# Designing a nanobody against a Verrucomicrobiota hydroxylase domain

The target is an aspartyl/asparaginyl/proline hydroxylase domain-containing protein from unclassified Verrucomicrobiota.

Target sequence: MSFLNSNAFTFLYPLEDYWKEIRAEYDAMASSSVKWQEPIHNGKWDVIGFRFLDQDLPENKLRAPITSAICDSIPGIHTYGFSIMKPGCEIHPHVGYSNKVLRGHLGLYSNPHSALKVGEDIRGWKEGEVFVFDDTTLHSAWNRGETTRVILLFDFDKS

Starting nanobody, numbered sequentially along the chain: QVKLEESGGGLVQAGGSLRLSCAASGSTSSIAIMGWFRQAPGKEREFVADIWWSDDSTYYADSVKGRFTIYRDNYKNTVYLQMNSLKPEDTAVYYCNAALDGQWGAYWGQGTQVTVSS

All structures and binding outcomes here are computer predictions, not measurements.

## Design 1

Do histidine in place of Asp50 and phenylalanine in place of Tyr59, both in the binder's CDR2, weaken binding?

Prediction: Not weaker, just about equivalent. Neither version settles convincingly on the target, so no contacts show what losing a charge and a hydroxyl does. The starting nanobody remains the working design.

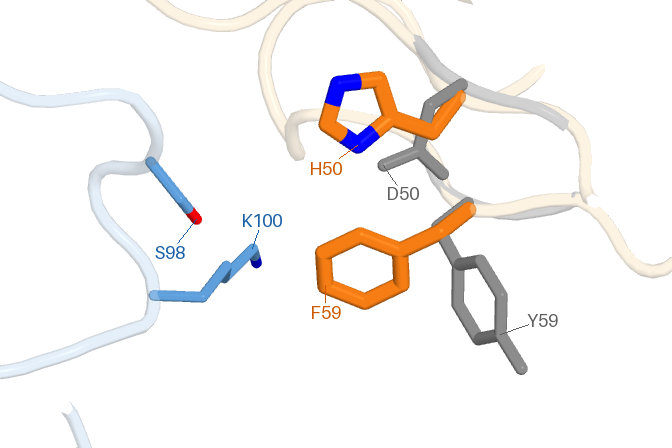
Histidine 50 and phenylalanine 59 near target Ser98 and Lys100, with the old binder overlaid on the new pose (old side chains gray, new orange, target blue). Only one of the repeated predictions is pictured each time, with dashes for its possible hydrogen bonds; the text goes by what most predictions agree on, which may be fewer bonds.

## Design 2

Do tyrosine in place of Asp50 and glycine in place of Ser57, both in CDR2, make a better or a worse binder?

Prediction: A worse binder. One replacement adds bulk and the other flexibility, but the nanobody's placement is uncertain before and after, leaving the cause open. Neither is kept.

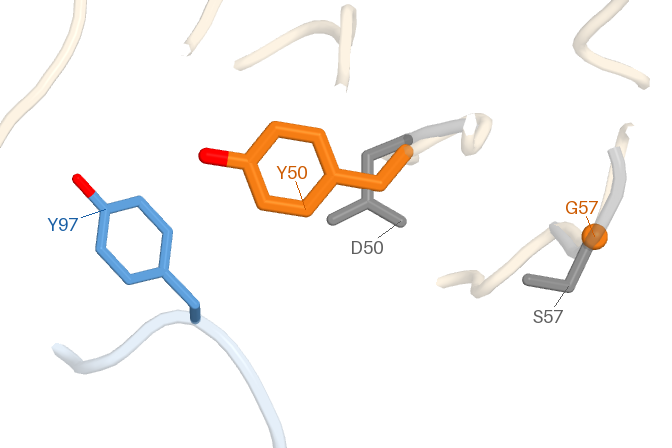
Tyrosine 50 and glycine 57 with target Tyr97, the old binder overlaid on the new pose.

## Design 3

Is the nanobody stickier with leucine in place of Ile33 in CDR1 and, in CDR3, tyrosine in place of Asn97 and leucines in place of Ala99 and Gln103?

Prediction: No, less sticky. The extra hydrophobic surface yields no dependable binding geometry, so contacts cannot explain the decline. The working design stands.

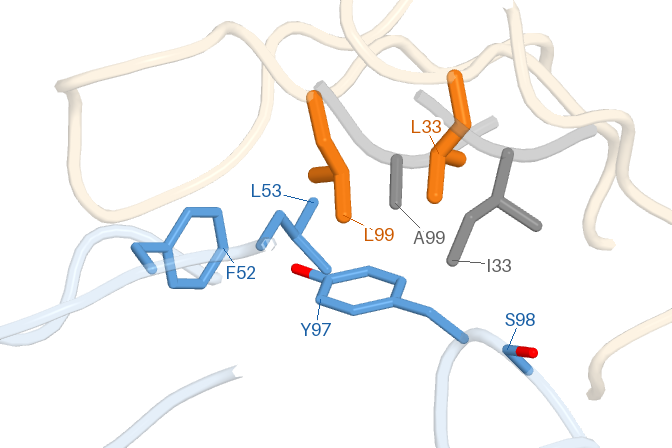
Leucines 33 and 99 with target Phe52, Leu53, Tyr97 and Ser98.

## Design 4

Is there any benefit from leucine in place of Tyr59 in CDR2, together with asparagine in place of Ala99, phenylalanine in place of Asp101 and glutamate in place of Gln103 in CDR3?

Prediction: None; the set is a liability. With the complex still unresolved, no single replacement can be blamed, and all are dropped.

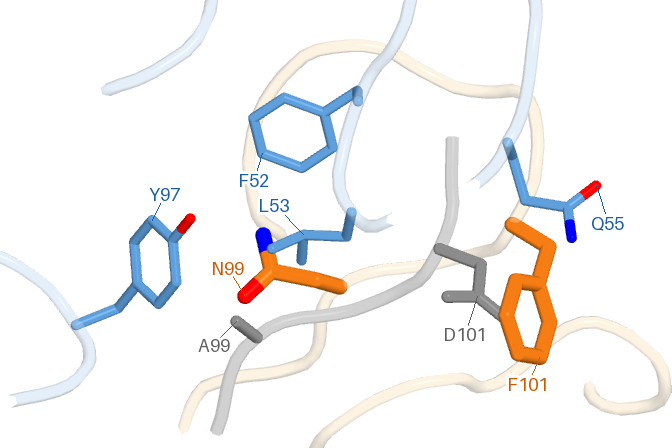
Phenylalanine 101 and asparagine 99 with target Phe52, Leu53, Gln55 and Tyr97.

## Design 5

Is proline in place of Trp104, in CDR3, a gain-of-affinity replacement?

Prediction: Yes, affinity improves. The previously unsettled nanobody now takes a well-defined position, with Pro104 resting against target Trp36 and Phe52. Proline's ring pairs well with aromatic faces, and its restricted backbone may hold the loop in a suitable shape. This becomes the working design.

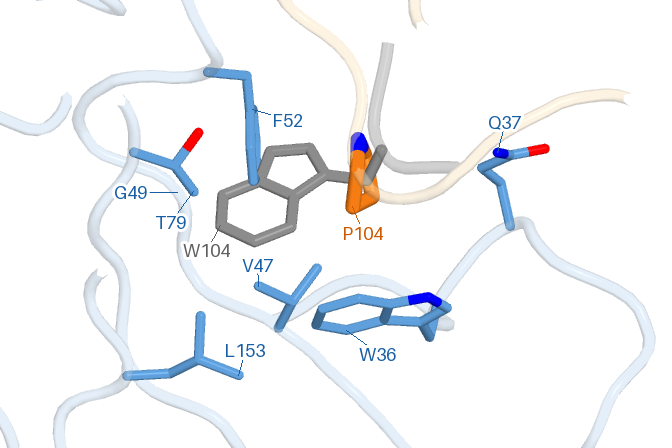
Proline in place of Trp104, with target residues including Trp36, Gln37 and Phe52.

## Design 6

A colleague expects poorer binding with isoleucine in place of Gln103, in CDR3. Is that so?

Prediction: Yes, far poorer. Gln103 only grazes target Gln37 and Phe52, yet with isoleucine the nanobody loses its defined position. Such light contacts do not explain so large a fall; the loop in its present form may be easily disturbed. Gln103 stays.

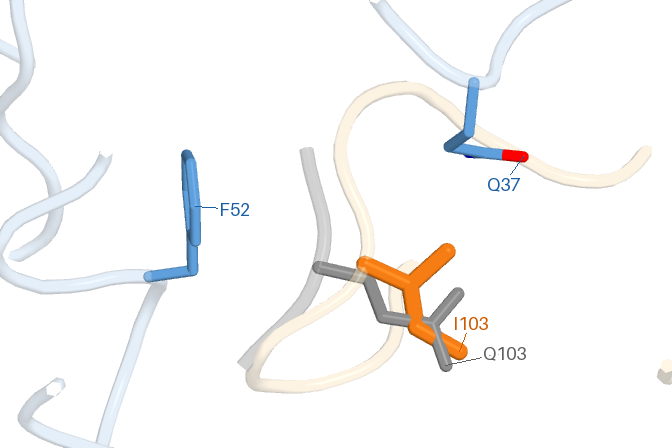
Isoleucine 103, laid onto the earlier pose, beside target Gln37 and Phe52.

## Design 7

Is binding weakened by aspartate in place of Trp52 and tryptophan in place of Tyr59 in CDR2, plus tyrosine in place of Gln103 and methionine in place of Pro104 in CDR3?

Prediction: Yes, greatly weakened. In the working design, Trp52 lies against target Leu53, His78, Lys100 and Val101, and Tyr59 against target Lys100. Gln103 and Pro104 meet the patch around target Phe52. The variant has no reliable placement and is discarded. Losing the broad tryptophan ring or the proline could be responsible, but neither is tested alone.

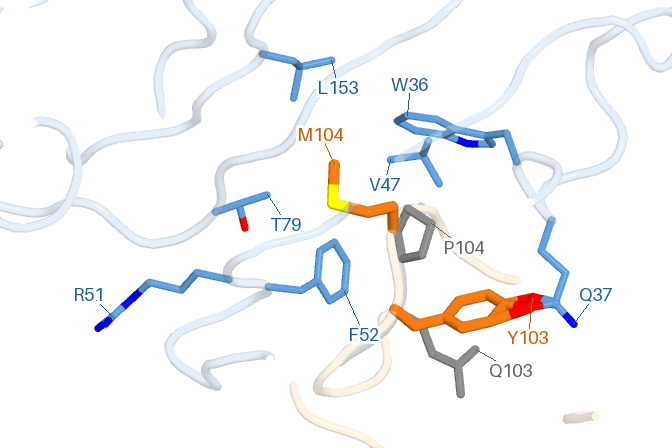
Methionine 104 and tyrosine 103 with target residues including Trp36, Gln37 and Phe52.

## Design 8

Does serine in place of Ala32, in CDR1, give a better or a worse binder?

Prediction: A much worse binder. Alanine's methyl group touches target Leu53, while with serine the whole arrangement becomes doubtful. A hydroxyl probably suits this nonpolar neighbor poorly, since a leucine side chain offers it no hydrogen bond. Ala32 is retained.

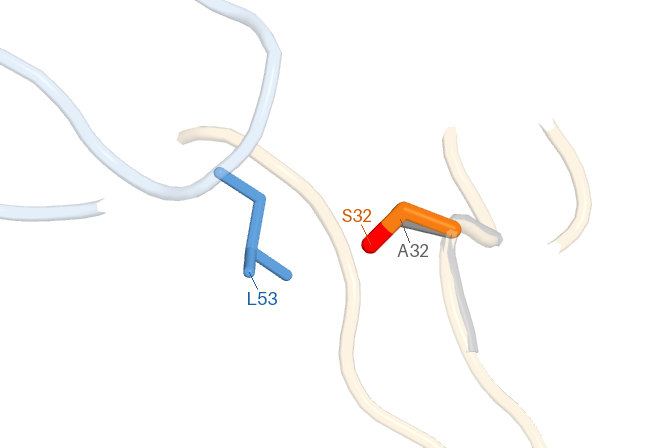
Serine 32, laid onto the earlier pose, beside target Leu53.

## Design 9

Does the nanobody become stickier with serine in place of Ile33 (CDR1), isoleucine in place of Ser54 (CDR2), histidine in place of Gly102 and leucine in place of Pro104 (both CDR3)?

Prediction: No, far less sticky. Beforehand, Ile33 contacts target Leu53 and Tyr97, and Ser54 brushes target Asp54. Gly102 hydrogen-bonds to target Phe52, backbone to backbone, and Pro104 sits on the aromatic patch. Afterward no trustworthy complex remains. Several supports change together, so their shares of the loss are unknown. Nothing carries forward.

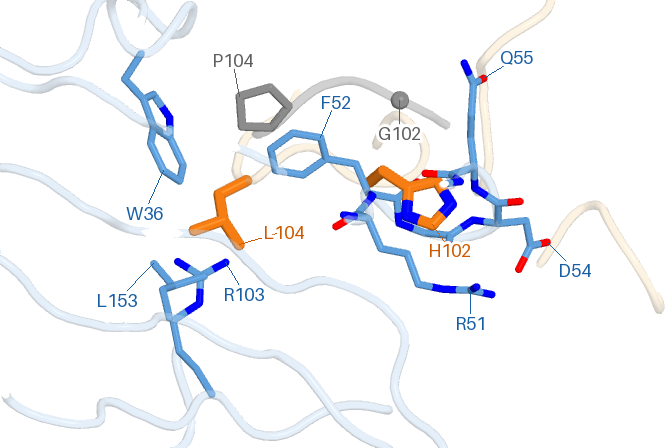
Histidine 102 and leucine 104, laid onto the earlier pose, near target Trp36, Phe52 and Leu53.

## Design 10

Does any benefit come from glutamate in place of Ser54 in CDR2 and arginine in place of Gly102 in CDR3?

Prediction: None; they are a severe liability. The nanobody no longer docks convincingly. Glutamate may be repelled by target Asp54, which the serine lightly touches, and arginine may disrupt glycine's backbone bond to target Phe52. Both are rejected.

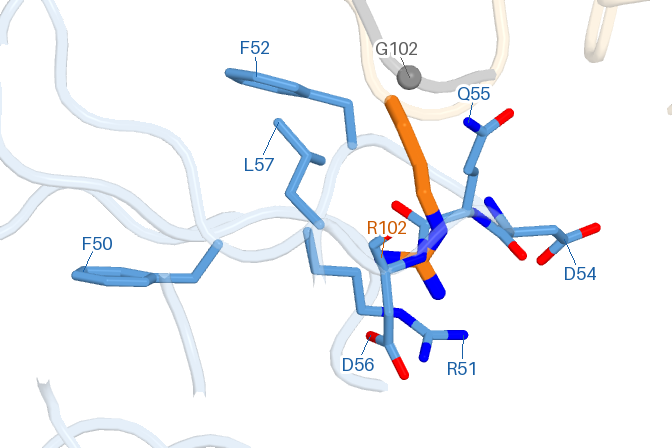
Arginine 102, laid onto the earlier pose, near target Arg51, Phe52, Asp54 and Gln55.

## Design 11

Do tyrosine in place of Asn97 and threonine in place of Ala106, both in CDR3, raise affinity?

Prediction: No, they reduce it sharply. Binder Asn97 hydrogen-bonds to the backbone of target Tyr97, and the backbone of Ala106 bonds to target Glu38. The variant cannot be placed with any certainty. A bulky ring or a branched side chain might crowd this region, and the working design is unchanged.

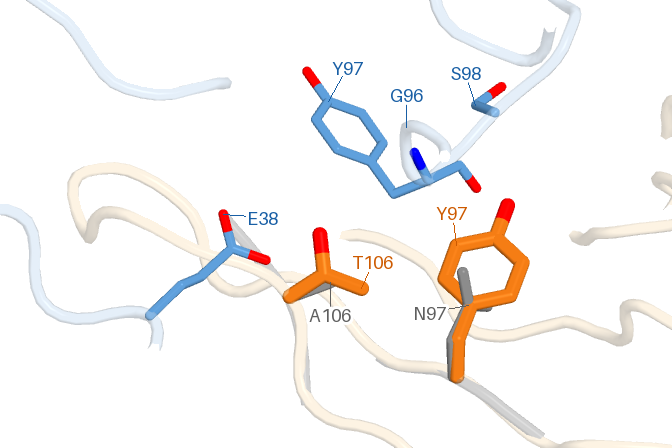
Binder tyrosine 97 and threonine 106, laid onto the earlier pose, with target Glu38, Gly96, Tyr97 and Ser98.

## Design 12

Is it true, as a colleague suspects, that aspartate in place of Gly105, in CDR3, impairs binding?

Prediction: Yes, severely. Gly105 skims target Trp36, Glu38 and Tyr97, whereas the aspartate version finds no clear fit. There may be little room for a side chain, particularly a negative one near Glu38. Glycine stays.

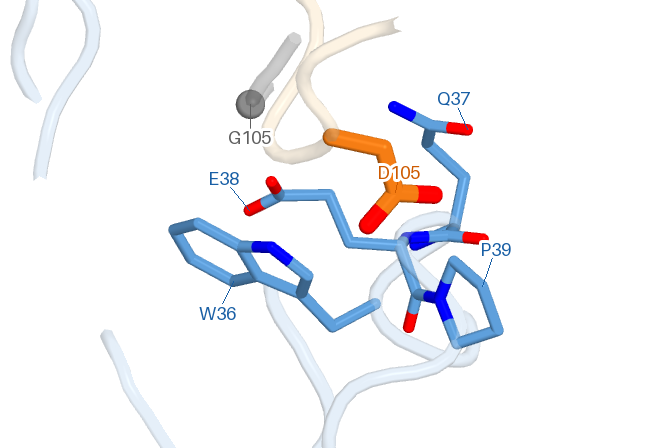
Aspartate 105, laid onto the earlier pose, near target Trp36, Gln37, Glu38 and Pro39.

## Design 13

Does asparagine in place of Leu100, in CDR3, make a weaker binder?

Prediction: Yes, much weaker. Leu100 makes only glancing contact with target Leu53, yet asparagine leaves the binding mode unresolved. That contact hardly accounts for the loss, though a nonpolar residue may help organize the loop. Asparagine is not adopted.

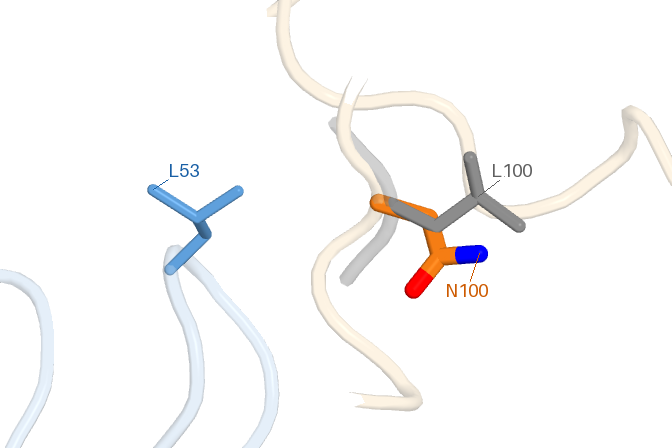
Asparagine 100, laid onto the earlier pose, beside target Leu53.

## Design 14

Is the binder better or worse with valine in place of Ile33 in CDR1 and lysine in place of Asp101 in CDR3?

Prediction: A better binder. Asp101 hydrogen-bonds to the backbone of target Asp54, but also presses close to that residue's negative charge. Lys101 lies against target Gln55 instead. Val33 keeps isoleucine's contact with target Tyr97 while losing Leu53, and binder Trp52 now reaches that tyrosine too. Relief of charge repulsion is a plausible cause, although the replacements are not tested separately. Both enter the working design.

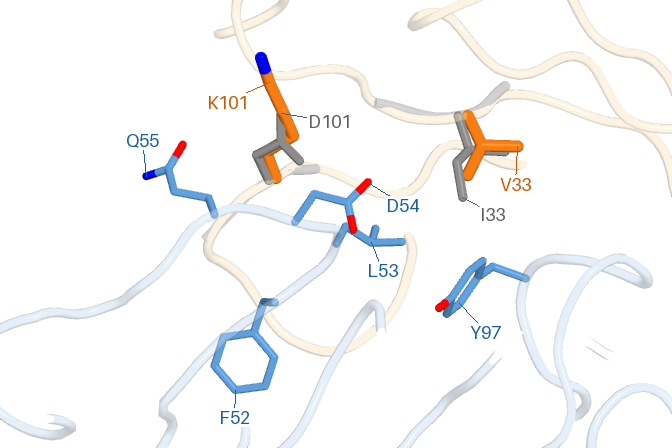
Lysine 101 and valine 33 with target Leu53, Asp54, Gln55 and Tyr97.

## Design 15

Does asparagine in place of Ala106, in CDR3, make the nanobody stickier?

Prediction: No, about equally sticky. Asn106 preserves the backbone bond to target Glu38, adds hydrogen bonds to the backbones of target Val95 and Gly96, and leans on Tyr97. Binder Phe47 also meets target Ser98. The cost of stripping water from the amide may cancel these gains. The working design keeps alanine.

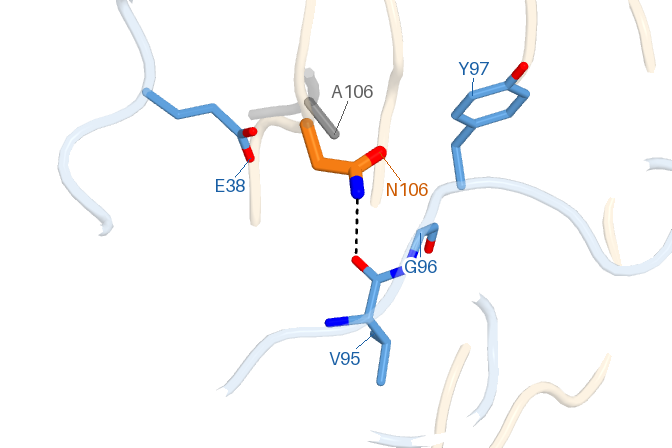
Asparagine 106 with target Glu38, Val95, Gly96 and Tyr97.

## Design 16

Is there a benefit from combining, in CDR3, leucine in place of Asn97, valine in place of Leu100, isoleucine in place of Gln103 and asparagine in place of Ala106?

Prediction: Yes, a large benefit. Leu97 trades a hydrogen bond to the backbone of target Tyr97 for packing against that residue. Val100, like leucine, just brushes target Leu53. Ile103 gives up the hydrogen bond that glutamine by now makes to target Gln37, and grazes Gln37 and Phe52. Asn106 repeats its contacts from design 15. Elsewhere, binder Phe47 gains target Thr136, while binder Val33 and Phe37 lose target Tyr97.

Tried alone, Ile103 is very harmful in an earlier background and Asn106 is neutral. The gain may therefore reflect leucine's nonpolar contact or a joint adjustment of the loop. All four join the working design.

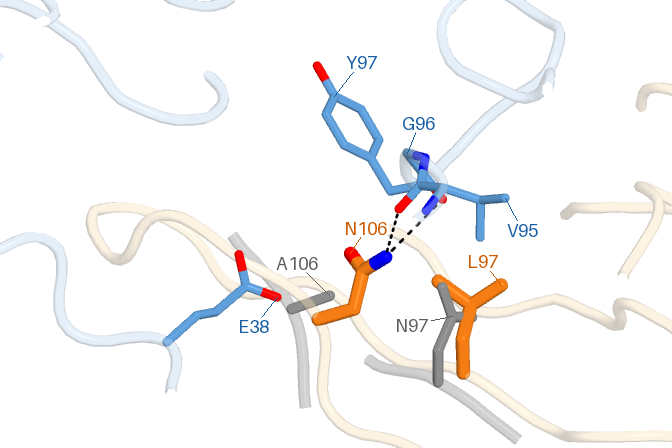
Asparagine 106 and leucine 97 with target Glu38, Val95, Gly96 and Tyr97.

## Design 17

Are asparagine in place of Gly102 and methionine in place of Asn106, both in CDR3, gain-of-affinity replacements?

Prediction: No, affinity falls steeply. Asn102 touches target Gln55 but lacks glycine's backbone bond to target Phe52. Met106 keeps the backbone bond to target Glu38 and lies against Gly96 and Tyr97, but cannot make asparagine's side-chain hydrogen bonds. Either loss could matter, and neither replacement is kept.

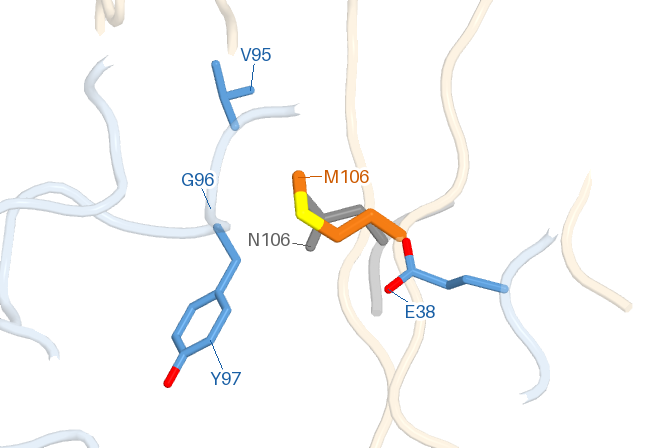
Methionine 106 with target Glu38, Val95, Gly96 and Tyr97.

## Design 18

A colleague thinks glutamate in place of Trp52 (CDR2) and aspartate in place of Asn106 (CDR3) give poorer binding than the working design. Do they?

Prediction: Yes, far poorer. Glu52 keeps a hydrogen bond to target Ser98 but loses tryptophan's extensive packing. Asp106 loses asparagine's hydrogen bonds and puts a negative charge against target Glu38. Lost packing and repulsion probably both contribute.

The nanobody also shifts. Its Val33 and Asp50 meet target Tyr97 and its Phe47 meets Val95, while its Phe37 leaves target Val95 and Thr136 and its Glu44 leaves Leu138. The working design stands.

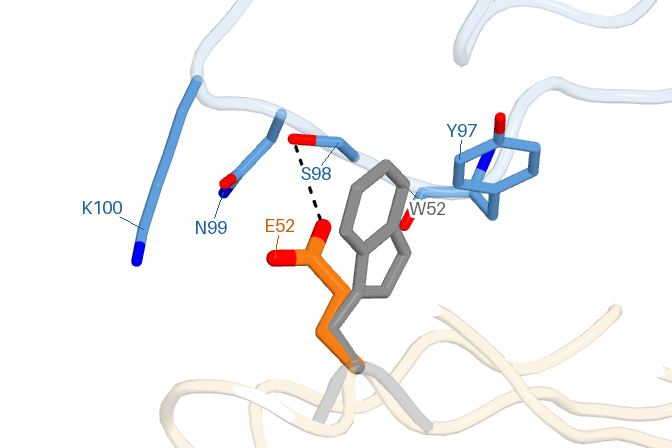
Glutamate 52 with target Tyr97, Ser98, Asn99 and Lys100, the old binder overlaid on the new pose.

## What the predictions favor

Design 16 is the best overall, with a confidently modelled interface and far better predicted binding than the start. It carries Val33, Leu97, Val100, Lys101, Ile103, Pro104 and Asn106.

Final sequence: QVKLEESGGGLVQAGGSLRLSCAASGSTSSIAVMGWFRQAPGKEREFVADIWWSDDSTYYADSVKGRFTIYRDNYKNTVYLQMNSLKPEDTAVYYCLAAVKGIPGNYWGQGTQVTVSS

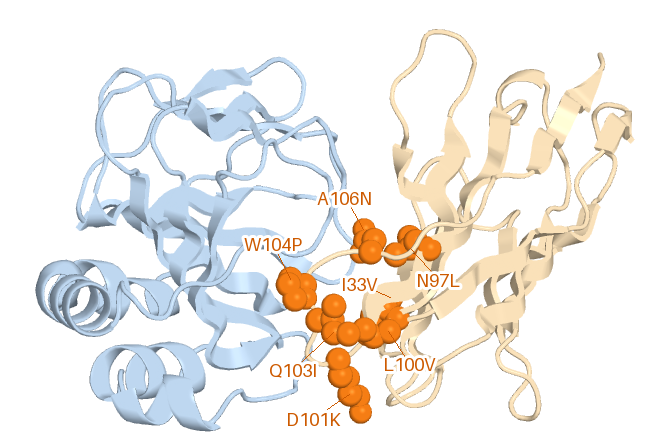
The final complex, target pale blue and binder pale orange, with side chains that differ from the start as orange spheres.

In CDR3, the predictions favor proline at 104 against target Trp36 and Phe52, the only replacement shown to help by itself. They favor glycine at 105, and apparently at 102, which bonds to the target's backbone but is only ever replaced alongside other residues. Leu97 and Ala99 offer nonpolar surfaces to target Tyr97, while the neutral amide of Asn106 bonds to the neighboring backbone. Leu97, Val100, Ile103 and Asn106 are supported as a set, as are Val33 and Lys101.

Outside CDR3, the favored design has a small nonpolar Ala32 against target Leu53, a broad aromatic Trp52 reaching across the site, Tyr59 against target Lys100, and Asp50 hydrogen-bonding to target Ser98 and Asn99. Framework aromatics Phe37, Phe47 and Trp108, never varied, cover target Val95, Asn99 and Thr136.

The predictions argue against acidic side chains near target Glu38 or Asp54, polar ones at binder positions 32 and 100, and added bulk at the two CDR3 glycines. They also favor judging each replacement in its current loop, since extra contacts alone need not improve computed binding.